Q: The target is a glyoxalase-like domain-containing protein from Pseudomonadota, with this sequence: MYKGFKALVFATVFFATLFSNATQSKDVKMSGPAQNGVLIYSSNLPHLAEFYEQLFGMRVTRETQDFISLDRDGFNLIIHVPPFDIPQDSFSPIKLFLSVENMEATREKAVNLGGKAFDGEWANPIFKVSNIADREGNHIQIREFKNPNKGL

The starting design is a 71-residue minibinder: SEVEEILEAALKFFQLDEDDVEEYYALASPGEMSYSFFLKMKDDSGKTVYILLILFYDPEENELYLDEIVF

Folding the sequences together gives this model.
């Protein structure tokens, strides 16, 4: 694990190359962010992943020493090691993410239903995201894809 | 370093202001082409936001992909 404070210049050229014509994406198995899913922090990735595989028939789509990703019918489960240098209450052990057709309308309706819409909106070429909470304060990332995936 | 270069490229792609990043922690697994970043950021009101950013980087193809980003 690395702790760093940044410097900038060469990463810009590298990133632009990857997302331009030169990004000759040959790896179709890298499909990008899922429409809907959940992040679970765990210190025992294989043990927890096996539970979801065997009970729910979820399929492992990626496995590294730091996380295991599983899928079932387009629902993504990410089991990731927790950050060990950050206080435990700074990260929810479970984080739901859901795609929506309209972020602002969803945020307004969430408040009308007794939830909360938190400050902060982030946008990138794939989607824009923001956070809401339900009636009990559970955090939900909502994501509005710029090119909605048909059938996922 | 390669880790820093990957993070800088991702911040630009995600349009995250580098000046808002207070600190980060990286879990780098180059042999697995996997890089996880835990970003500690401040929003416009000064509130701390934590972001998990998971990237796949293939150095032979010079390709960087978003695996997932969770706020």
């Amino acid at each position: 694990m690395y702790k760093g404070f940044k410097a900038l210049v060469f990463a810009t050229v590298f990133f632009a190359t990857l997302f331009s014509n030169a990004t000759q994406s040959k790896d179709v198995k890298m499909s990008g962010p899922a429409q809907n899913g959940v992040l679970i922090y765990s210190s025992n990735l294989p043990h927890l992943a096996e539970f979801y595989e065997q009970l729910f028939g979820m399929r492992v789509t990626r496995e590294t020493q730091d996380f295991i990703s599983l899928d079932r019918d387009g629902f993504n489960l990410i089991i990731h090691v927790p950050p060990f240098d950050i206080p435990q209450d700074s990260f929810s052990p479970i984080k739901l993410f859901l795609s929506v057709e309209n972020m602002e309308a969803t945020r307004e309706k969430a408040v009308n239903l007794g939830g909360k819409a938190f400050d902060g909106e982030w946008a990138n070429p794939i989607f824009k995201v923001s956070n809401i909470a339900d009636r009990e304060g559970n955090h939900i990332q909502i994501r509005e894809f710029k090119n909605p995936n048909k059938g996922l | 370093s390669e880790v820093e270069e990957i993070l800088e490229a991702a911040l630009k792609f995600f349009q995250l202001d580098e000046d808002d990043v207070e600190e980060y922690y990286a879990l780098a697994s180059p042999g697995e082409m996997s890089y996880s970043f835990f970003l500690k950021m401040k929003d416009d009101s000064g509130k701390t936001v934590y972001i998990l950013l998971i990237l796949f980087y293939d150095p032979e193809e010079n390709e960087l992909y978003l695996d997932e980003i969770v706020f």

Where do they meet?

A: The binder's helix and four strands cover target strands carrying Leu39, Tyr41, His80, Trp122 and Arg143, along with neighboring loops and the target's helical N-terminal stretch. All structures and effects here are computed, not measured, by comparing predicted interfaces.

Q: Is p.Asn62Ser predicted to be the better binder?

A: No, it is predicted comparable. Asn62, in the binder's fourth strand, rests against target Phe14, while the shorter serine finds no lasting partner. That contact seems dispensable, and the starting design remains the running best.

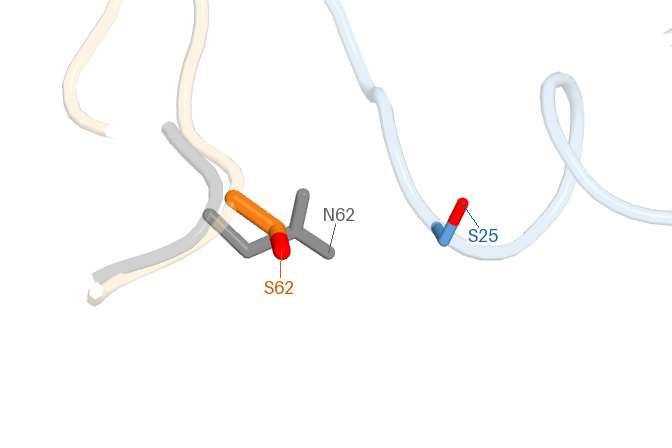
The p.Asn62Ser swap near target Ser25, with the old side chain gray, the new one orange and target residues blue. These views use one predicted model apiece and draw its polar contacts as dashes; some don't hold up in repeat predictions, and the text doesn't count them.

Q: Does p.Glu8Asp hurt binding?

A: No, predicted binding is essentially unchanged. Shortening this acid in the binder's helix gives up a contact with target Leu8, while binder Asp67 and Glu68 gain contacts elsewhere. The swap is not kept.

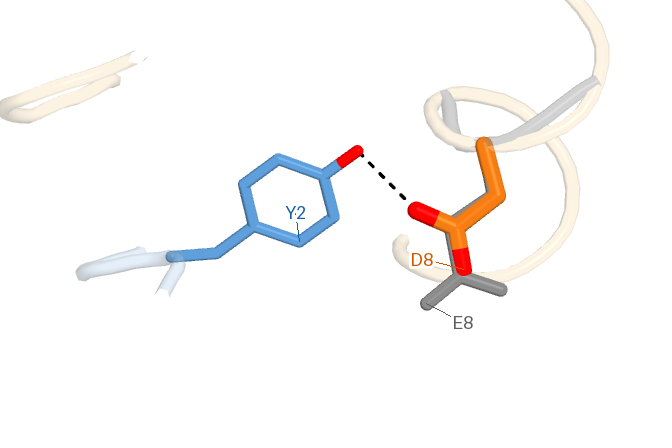
The p.Glu8Asp swap with target Tyr2.

Q: How would you describe the impact of p.Ser29Arg?

A: Positive, by prediction. Ser29, in the binder's first strand, hydrogen-bonds to target Gln65 and Asp66. Arginine lies against both and forms a salt bridge with Asp66, so pairing opposite charges probably explains the gain. This candidate becomes the running best.

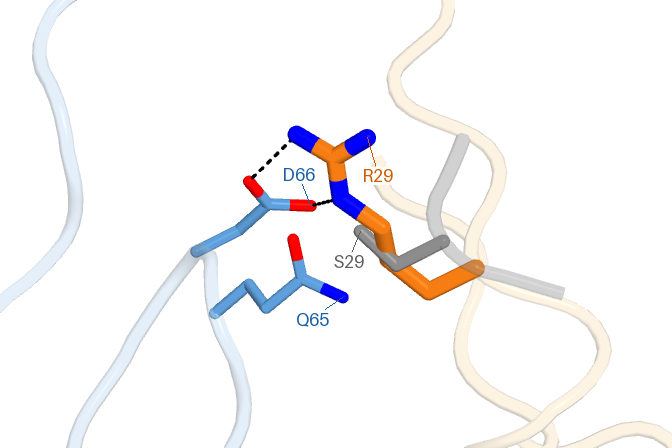
The p.Ser29Arg swap with target Gln65 and Asp66.

Q: Is p.Glu23Ser + p.Phe38His predicted to bind better?

A: No, worse, so Arg29 alone carries on. Binder position 23 makes no lasting contact either way. Phe38, in the second strand, nestles among target Tyr41, His80, Pro82 and Pro83. Histidine hydrogen-bonds to Tyr41 and reaches Ile86 but loses His80 and Pro82 as the binder moves. The patch may prefer a nonpolar ring, though neither swap is isolated.

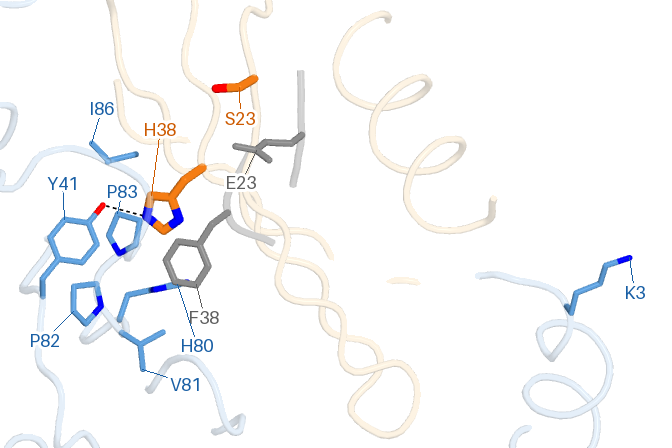
The p.Glu23Ser + p.Phe38His swaps with target Lys3, Tyr41, His80, Pro82 and Pro83.

Q: Does p.Gln15Glu + p.Leu66Val hurt binding?

A: No, the prediction is essentially unchanged. In a binder loop, Gln15 grazes target Ala123, whereas glutamate meets Pro125. In the fourth strand, Leu66 touches target Pro33, whereas valine, with the binder repositioned, makes backbone hydrogen bonds to target Lys29, Ser31 and Gly32. The exchange seems even, and neither swap is kept.

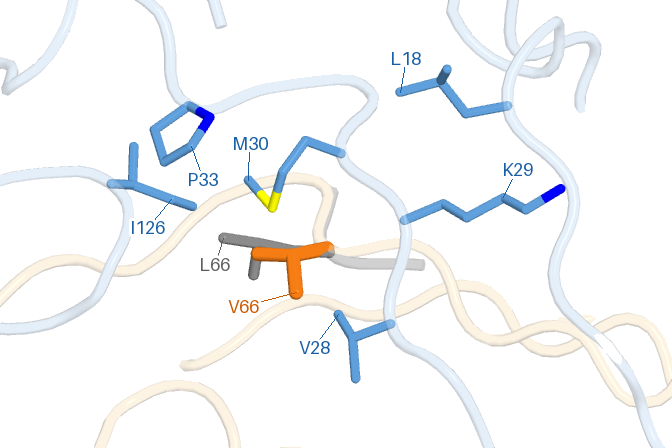
The p.Leu66Val swap with target Lys29, Met30 and Pro33.

Q: What is the expected impact of p.Phe56Gln?

A: Negligible, most likely. Both side chains lie against target Arg62 from the binder's third strand, so that contact apparently needs no aromatic ring. The running best stands.

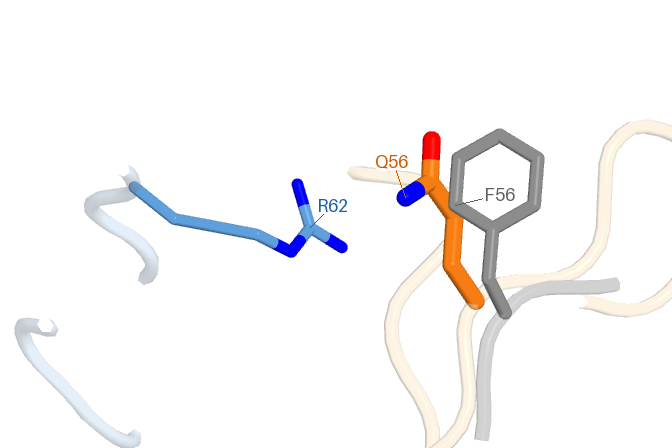
The p.Phe56Gln swap with target Arg62.

Q: Is p.Leu27Ile predicted to be an improvement?

A: No, it is predicted far worse and is dropped. Both isomers touch target Asp66 from the first strand, but the binder moves and its Ser34 leaves target Thr64. Branching nearer the backbone may fit poorly, though the contacts hardly explain so large a loss.

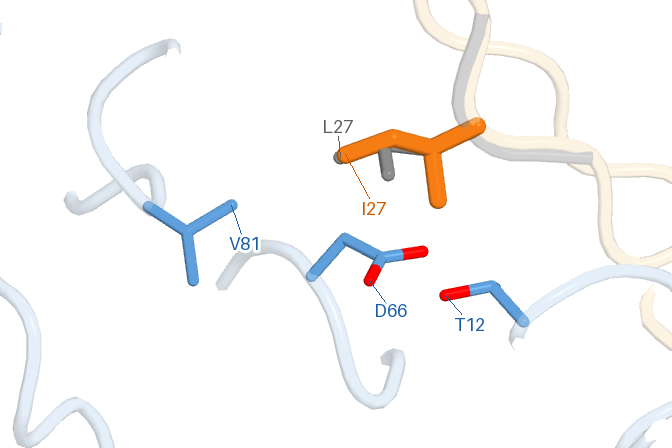
The p.Leu27Ile swap with target Thr12, Asp66 and Val81.

Q: Does p.Ala10Gly + p.Phe38Met hurt binding?

A: Yes, predicted binding suffers greatly, and both are discarded. Binder position 10 has no lasting partner either way, though glycine can loosen a helix. Met38 keeps target Tyr41 and Pro83 and gains Ile86 but, like histidine, loses His80 and Pro82. Either swap could be responsible.

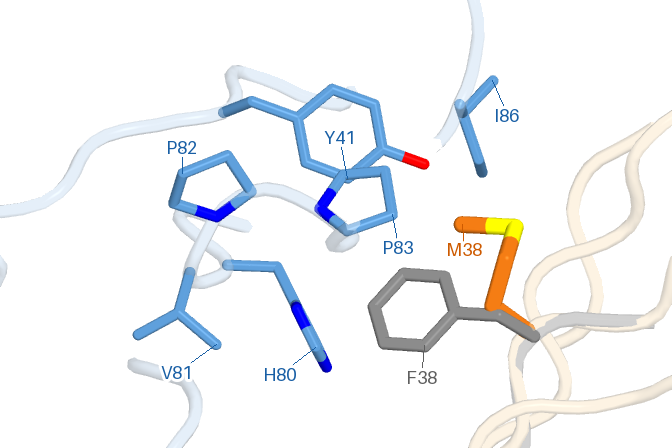
The p.Phe38Met swap with target Tyr41, His80, Pro82, Pro83 and Ile86.

Q: How would you describe the impact of p.Asp20Asn + p.Ser34Thr?

A: Negative in the prediction, so neither stays. Binder loop position 20 holds no lasting contact in either form. Ser34, in the second strand, sits against target Thr64, while threonine only brushes Thr64 and Arg62. Its extra methyl may nudge the binder aside, but the swaps are not separated.

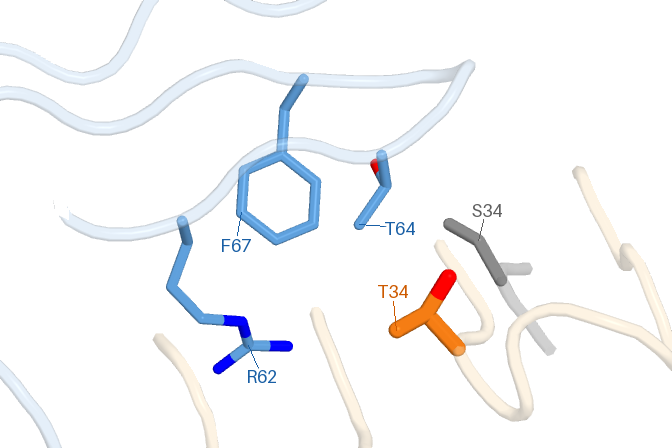
The p.Ser34Thr swap with target Arg62, Thr64 and Phe67.

Q: Is p.Tyr24Glu + p.Leu52Val the better predicted binder?

A: No, far worse, and it is set aside. Binder position 24 has no stable contact before or after. Leu52, in the third strand, fits against target Leu39, Tyr41 and His80; valine loses His80 and scarcely reaches the others. It plausibly underfills the space, although Glu24 may contribute.

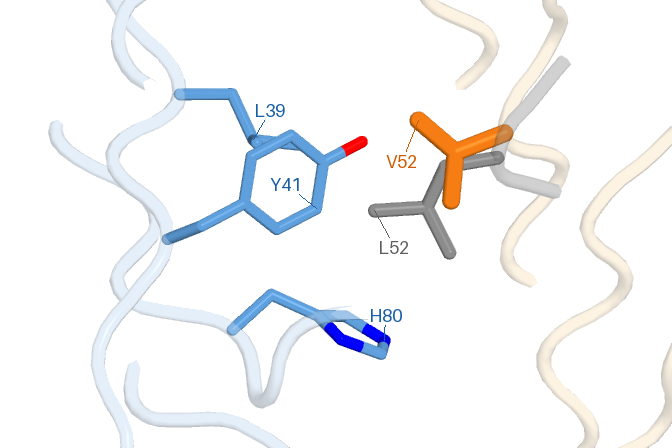
The p.Leu52Val swap with target Leu39, Tyr41 and His80.

Q: Does p.Asp43Trp + p.Lys47Tyr hurt binding?

A: No, computed binding is about the same. Binder Asp43 skims target Gly120 and Trp122, and tryptophan skims only Gly120. Tyr47, unlike the lysine, lies along target Phe118, Asp119 and Gly120, but binder Tyr25 loses target Phe84. The added aromatic surface brings no net gain and is not kept.

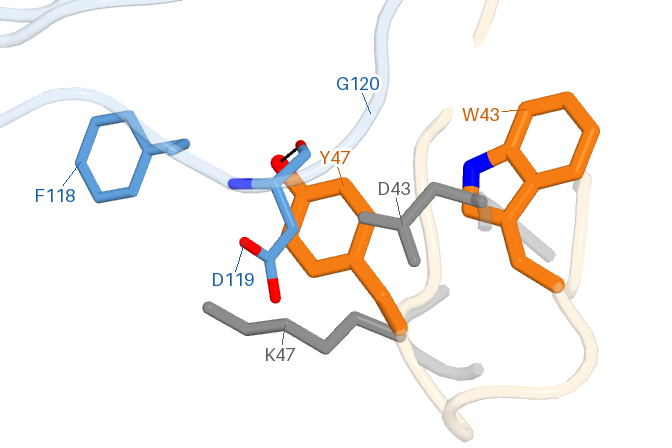
The p.Asp43Trp + p.Lys47Tyr swaps with target Phe118, Asp119 and Gly120.

Q: What impact is predicted for p.Asp44Gly?

A: Negligible. Neither residue in this binder loop holds onto the target, which may be why removing the side chain matters little, despite some repositioning. The running best still carries only Arg29.

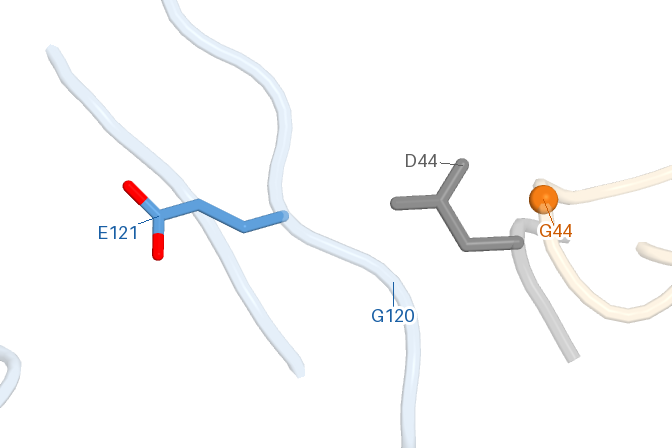
The p.Asp44Gly swap with target Gly120 and Glu121.

Q: Is p.Phe38Lys + p.Ile69Leu predicted to bind better?

A: No, far worse, so both go. Binder Lys38 loses every contact the ring made, and the binder docks differently. In the fourth strand, Ile69 touches target Phe127; leucine adds Trp122, Ala123, Asn124 and Val129 and moves its backbone hydrogen bond from target Arg143 to Gln141. A charge facing a largely nonpolar patch is the likelier culprit, though unproven.

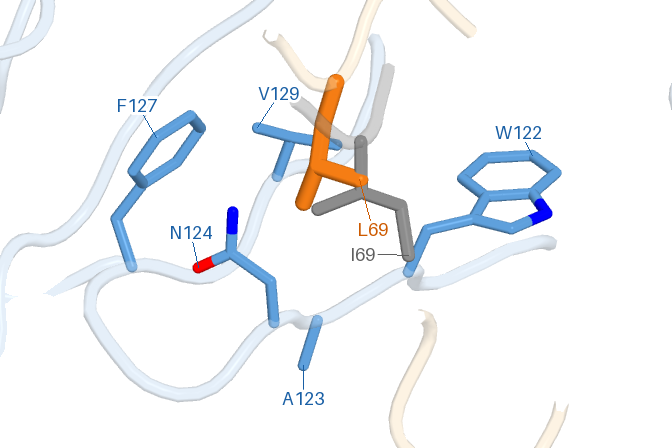
The p.Ile69Leu swap with target Trp122, Ala123, Asn124, Phe127 and Val129.

Q: Does p.Leu52Met hurt binding?

A: Yes, severely in the prediction, and the leucine stays. Methionine meets the same target Leu39, Tyr41 and His80, so the contacts alone do not explain it. Together with the valine candidate, this suggests that leucine's shape matters as well as its hydrophobicity.

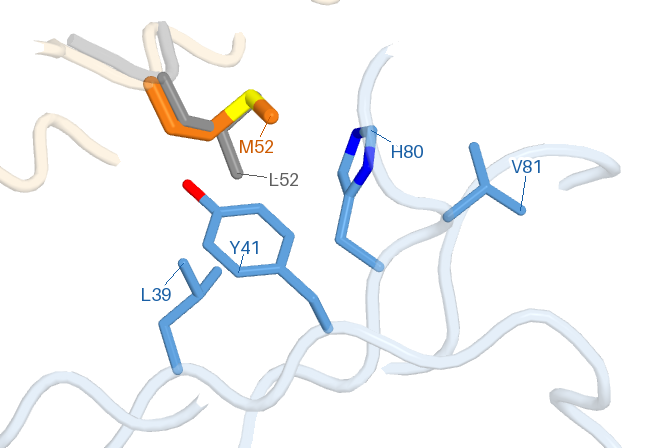
The p.Leu52Met swap with target Leu39, Tyr41 and His80.

Q: How would you describe the impact of p.Leu27Asp + p.Tyr57Phe?

A: Strongly negative, by prediction, and the pair is dropped. The binder cannot be placed reliably, so its new contacts are unknown. Beforehand, binder Leu27 touches target Asp66, and Tyr57 has no regular partner. Asp27 might repel Asp66, but isoleucine also fared badly, so losing leucine's fit could suffice, and Phe57 is not cleared.

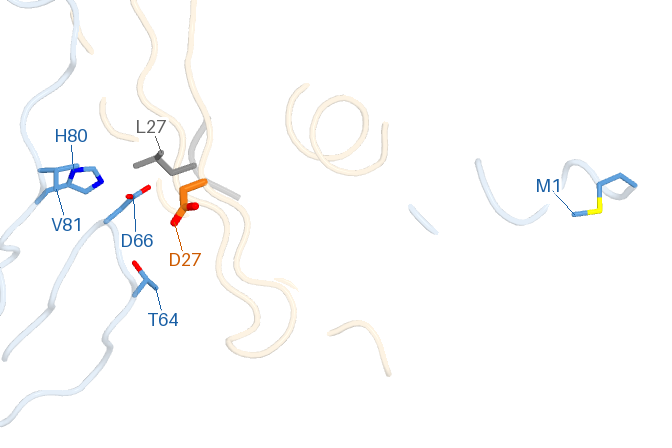
The p.Leu27Asp swap with target Thr64, Asp66, His80 and Val81.

Q: Is p.Asp67Glu + p.Glu68Ile predicted to be the better binder?

A: Yes, predicted better, and it becomes the running best. Previously, binder Asp67 forms a salt bridge with target Arg62, while Glu68 pairs with target Arg143, touches Ile78 and hydrogen-bonds to the Ala34 backbone. Now Glu67 takes over Glu68's partners and adds Pro33, while Ile68 meets target Phe127 and bonds through its backbone to Arg143.

The fourth strand appears to slide by one residue, keeping an acid at Arg143 and a nonpolar side chain at Phe127. The binder's helix also gains target Phe10, Phe14 and Phe15. The credit belongs to the pair.

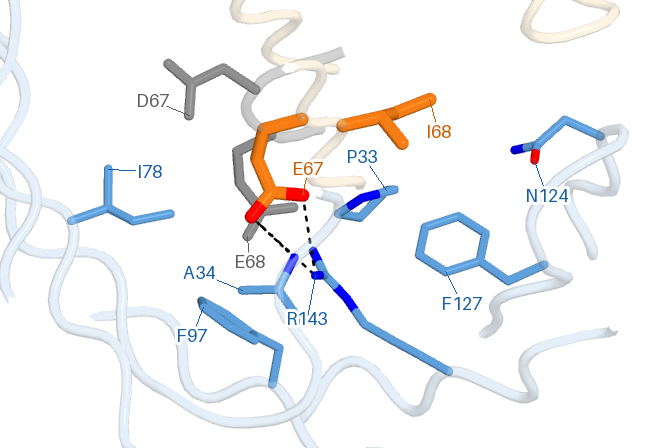
The p.Asp67Glu + p.Glu68Ile swaps with target Pro33, Ala34, Ile78, Phe127 and Arg143.

Q: Does p.Tyr50Ser hurt binding?

A: Yes, the predicted loss is large, so the tyrosine stays. From the binder's third strand it covers target Ile86, Ser90 and Phe91. Serine holds none of them, probably being too small, and the helix loses its new phenylalanine contacts too.

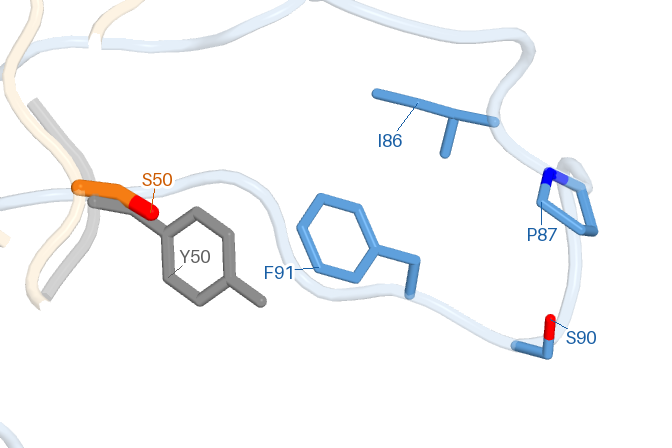
The p.Tyr50Ser swap with target Ile86, Pro87, Ser90 and Phe91.

Q: What is the expected impact of p.Tyr57Leu + p.Phe71His?

A: Positive, and both join the running best. Binder Tyr57 by now touches target Phe10 and Val13, and leucine keeps both. At the binder's C-terminus, Phe71 contacts target Leu39, Tyr41, Phe91 and Lys95. Histidine gives up Leu39 but adds hydrogen bonds to Tyr41 and the Ser92 backbone. A polar ring plausibly suits this spot, though the gain cannot be assigned to one swap.

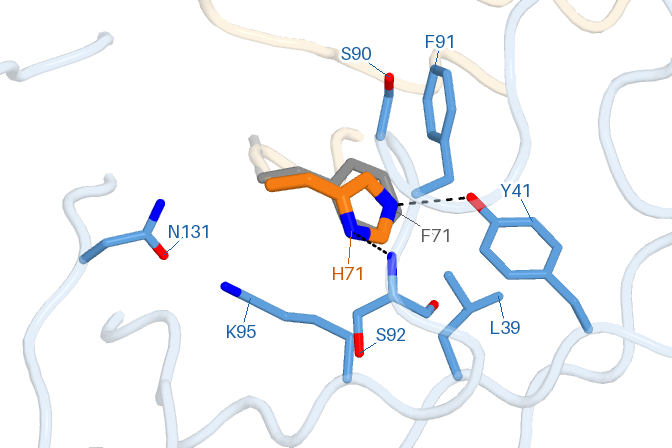
The p.Phe71His swap with target Tyr41, Phe91, Ser92 and Lys95.

Q: Is p.Glu5His + p.Val49His predicted to bind better?

A: No, comparably, so neither is kept. Binder position 5, in the helix, just brushes target Phe15 either way. Position 49, in the third strand, touches target Trp122 as valine or histidine. Neither histidine finds a new partner.

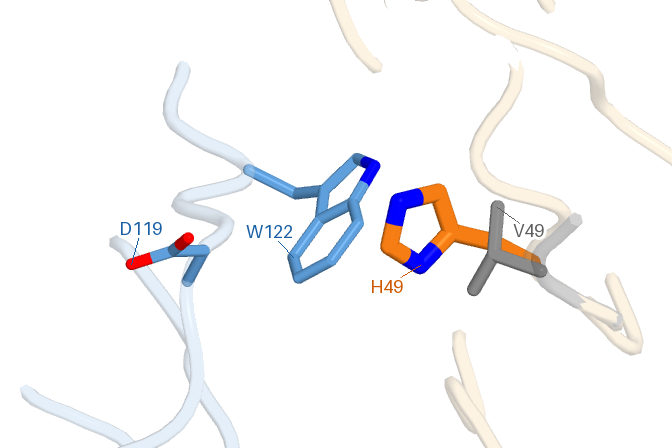
The p.Val49His swap with target Asp119 and Trp122.

Q: Which design is best overall?

A: The one carrying p.Ser29Arg + p.Tyr57Leu + p.Asp67Glu + p.Glu68Ile + p.Phe71His. It is predicted to bind far better than the start, with a confidently modelled interface.

Its sequence: SEVEEILEAALKFFQLDEDDVEEYYALARPGEMSYSFFLKMKDDSGKTVYILLILFLDPEENELYLEIIVH

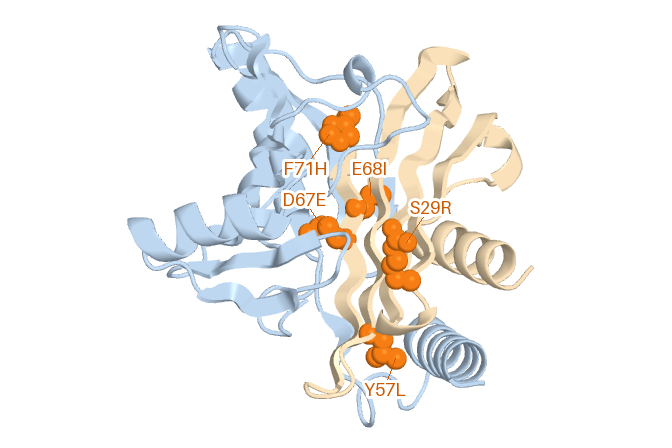
The final complex, with the target pale blue, the binder pale orange and side chains that differ from the start as orange spheres.

Q: What does this target want from a binder?

A: The predictions favor a closely fitted nonpolar center: binder Leu52 against target Leu39, Tyr41 and His80, Tyr50 over target Ile86 and Phe91, and probably Phe38 beside target His80, Pro82 and Pro83. They also favor binder Leu27 next to target Asp66.

Around that center, they favor matched partners: binder Arg29 for target Asp66, Glu67 with Ile68 for target Arg143 and Phe127, and a hydrogen-bonding His71 at target Tyr41 and Ser92, accompanied by Leu57 at target Phe10 and Val13.

They argue against shrinking binder Tyr50 or replacing Leu27 or Leu52, even with similar side chains. Replacing Phe38 or enlarging Ser34 also looks risky, though those swaps always had companions. Extra aromatic bulk near target Gly120 brings no predicted benefit.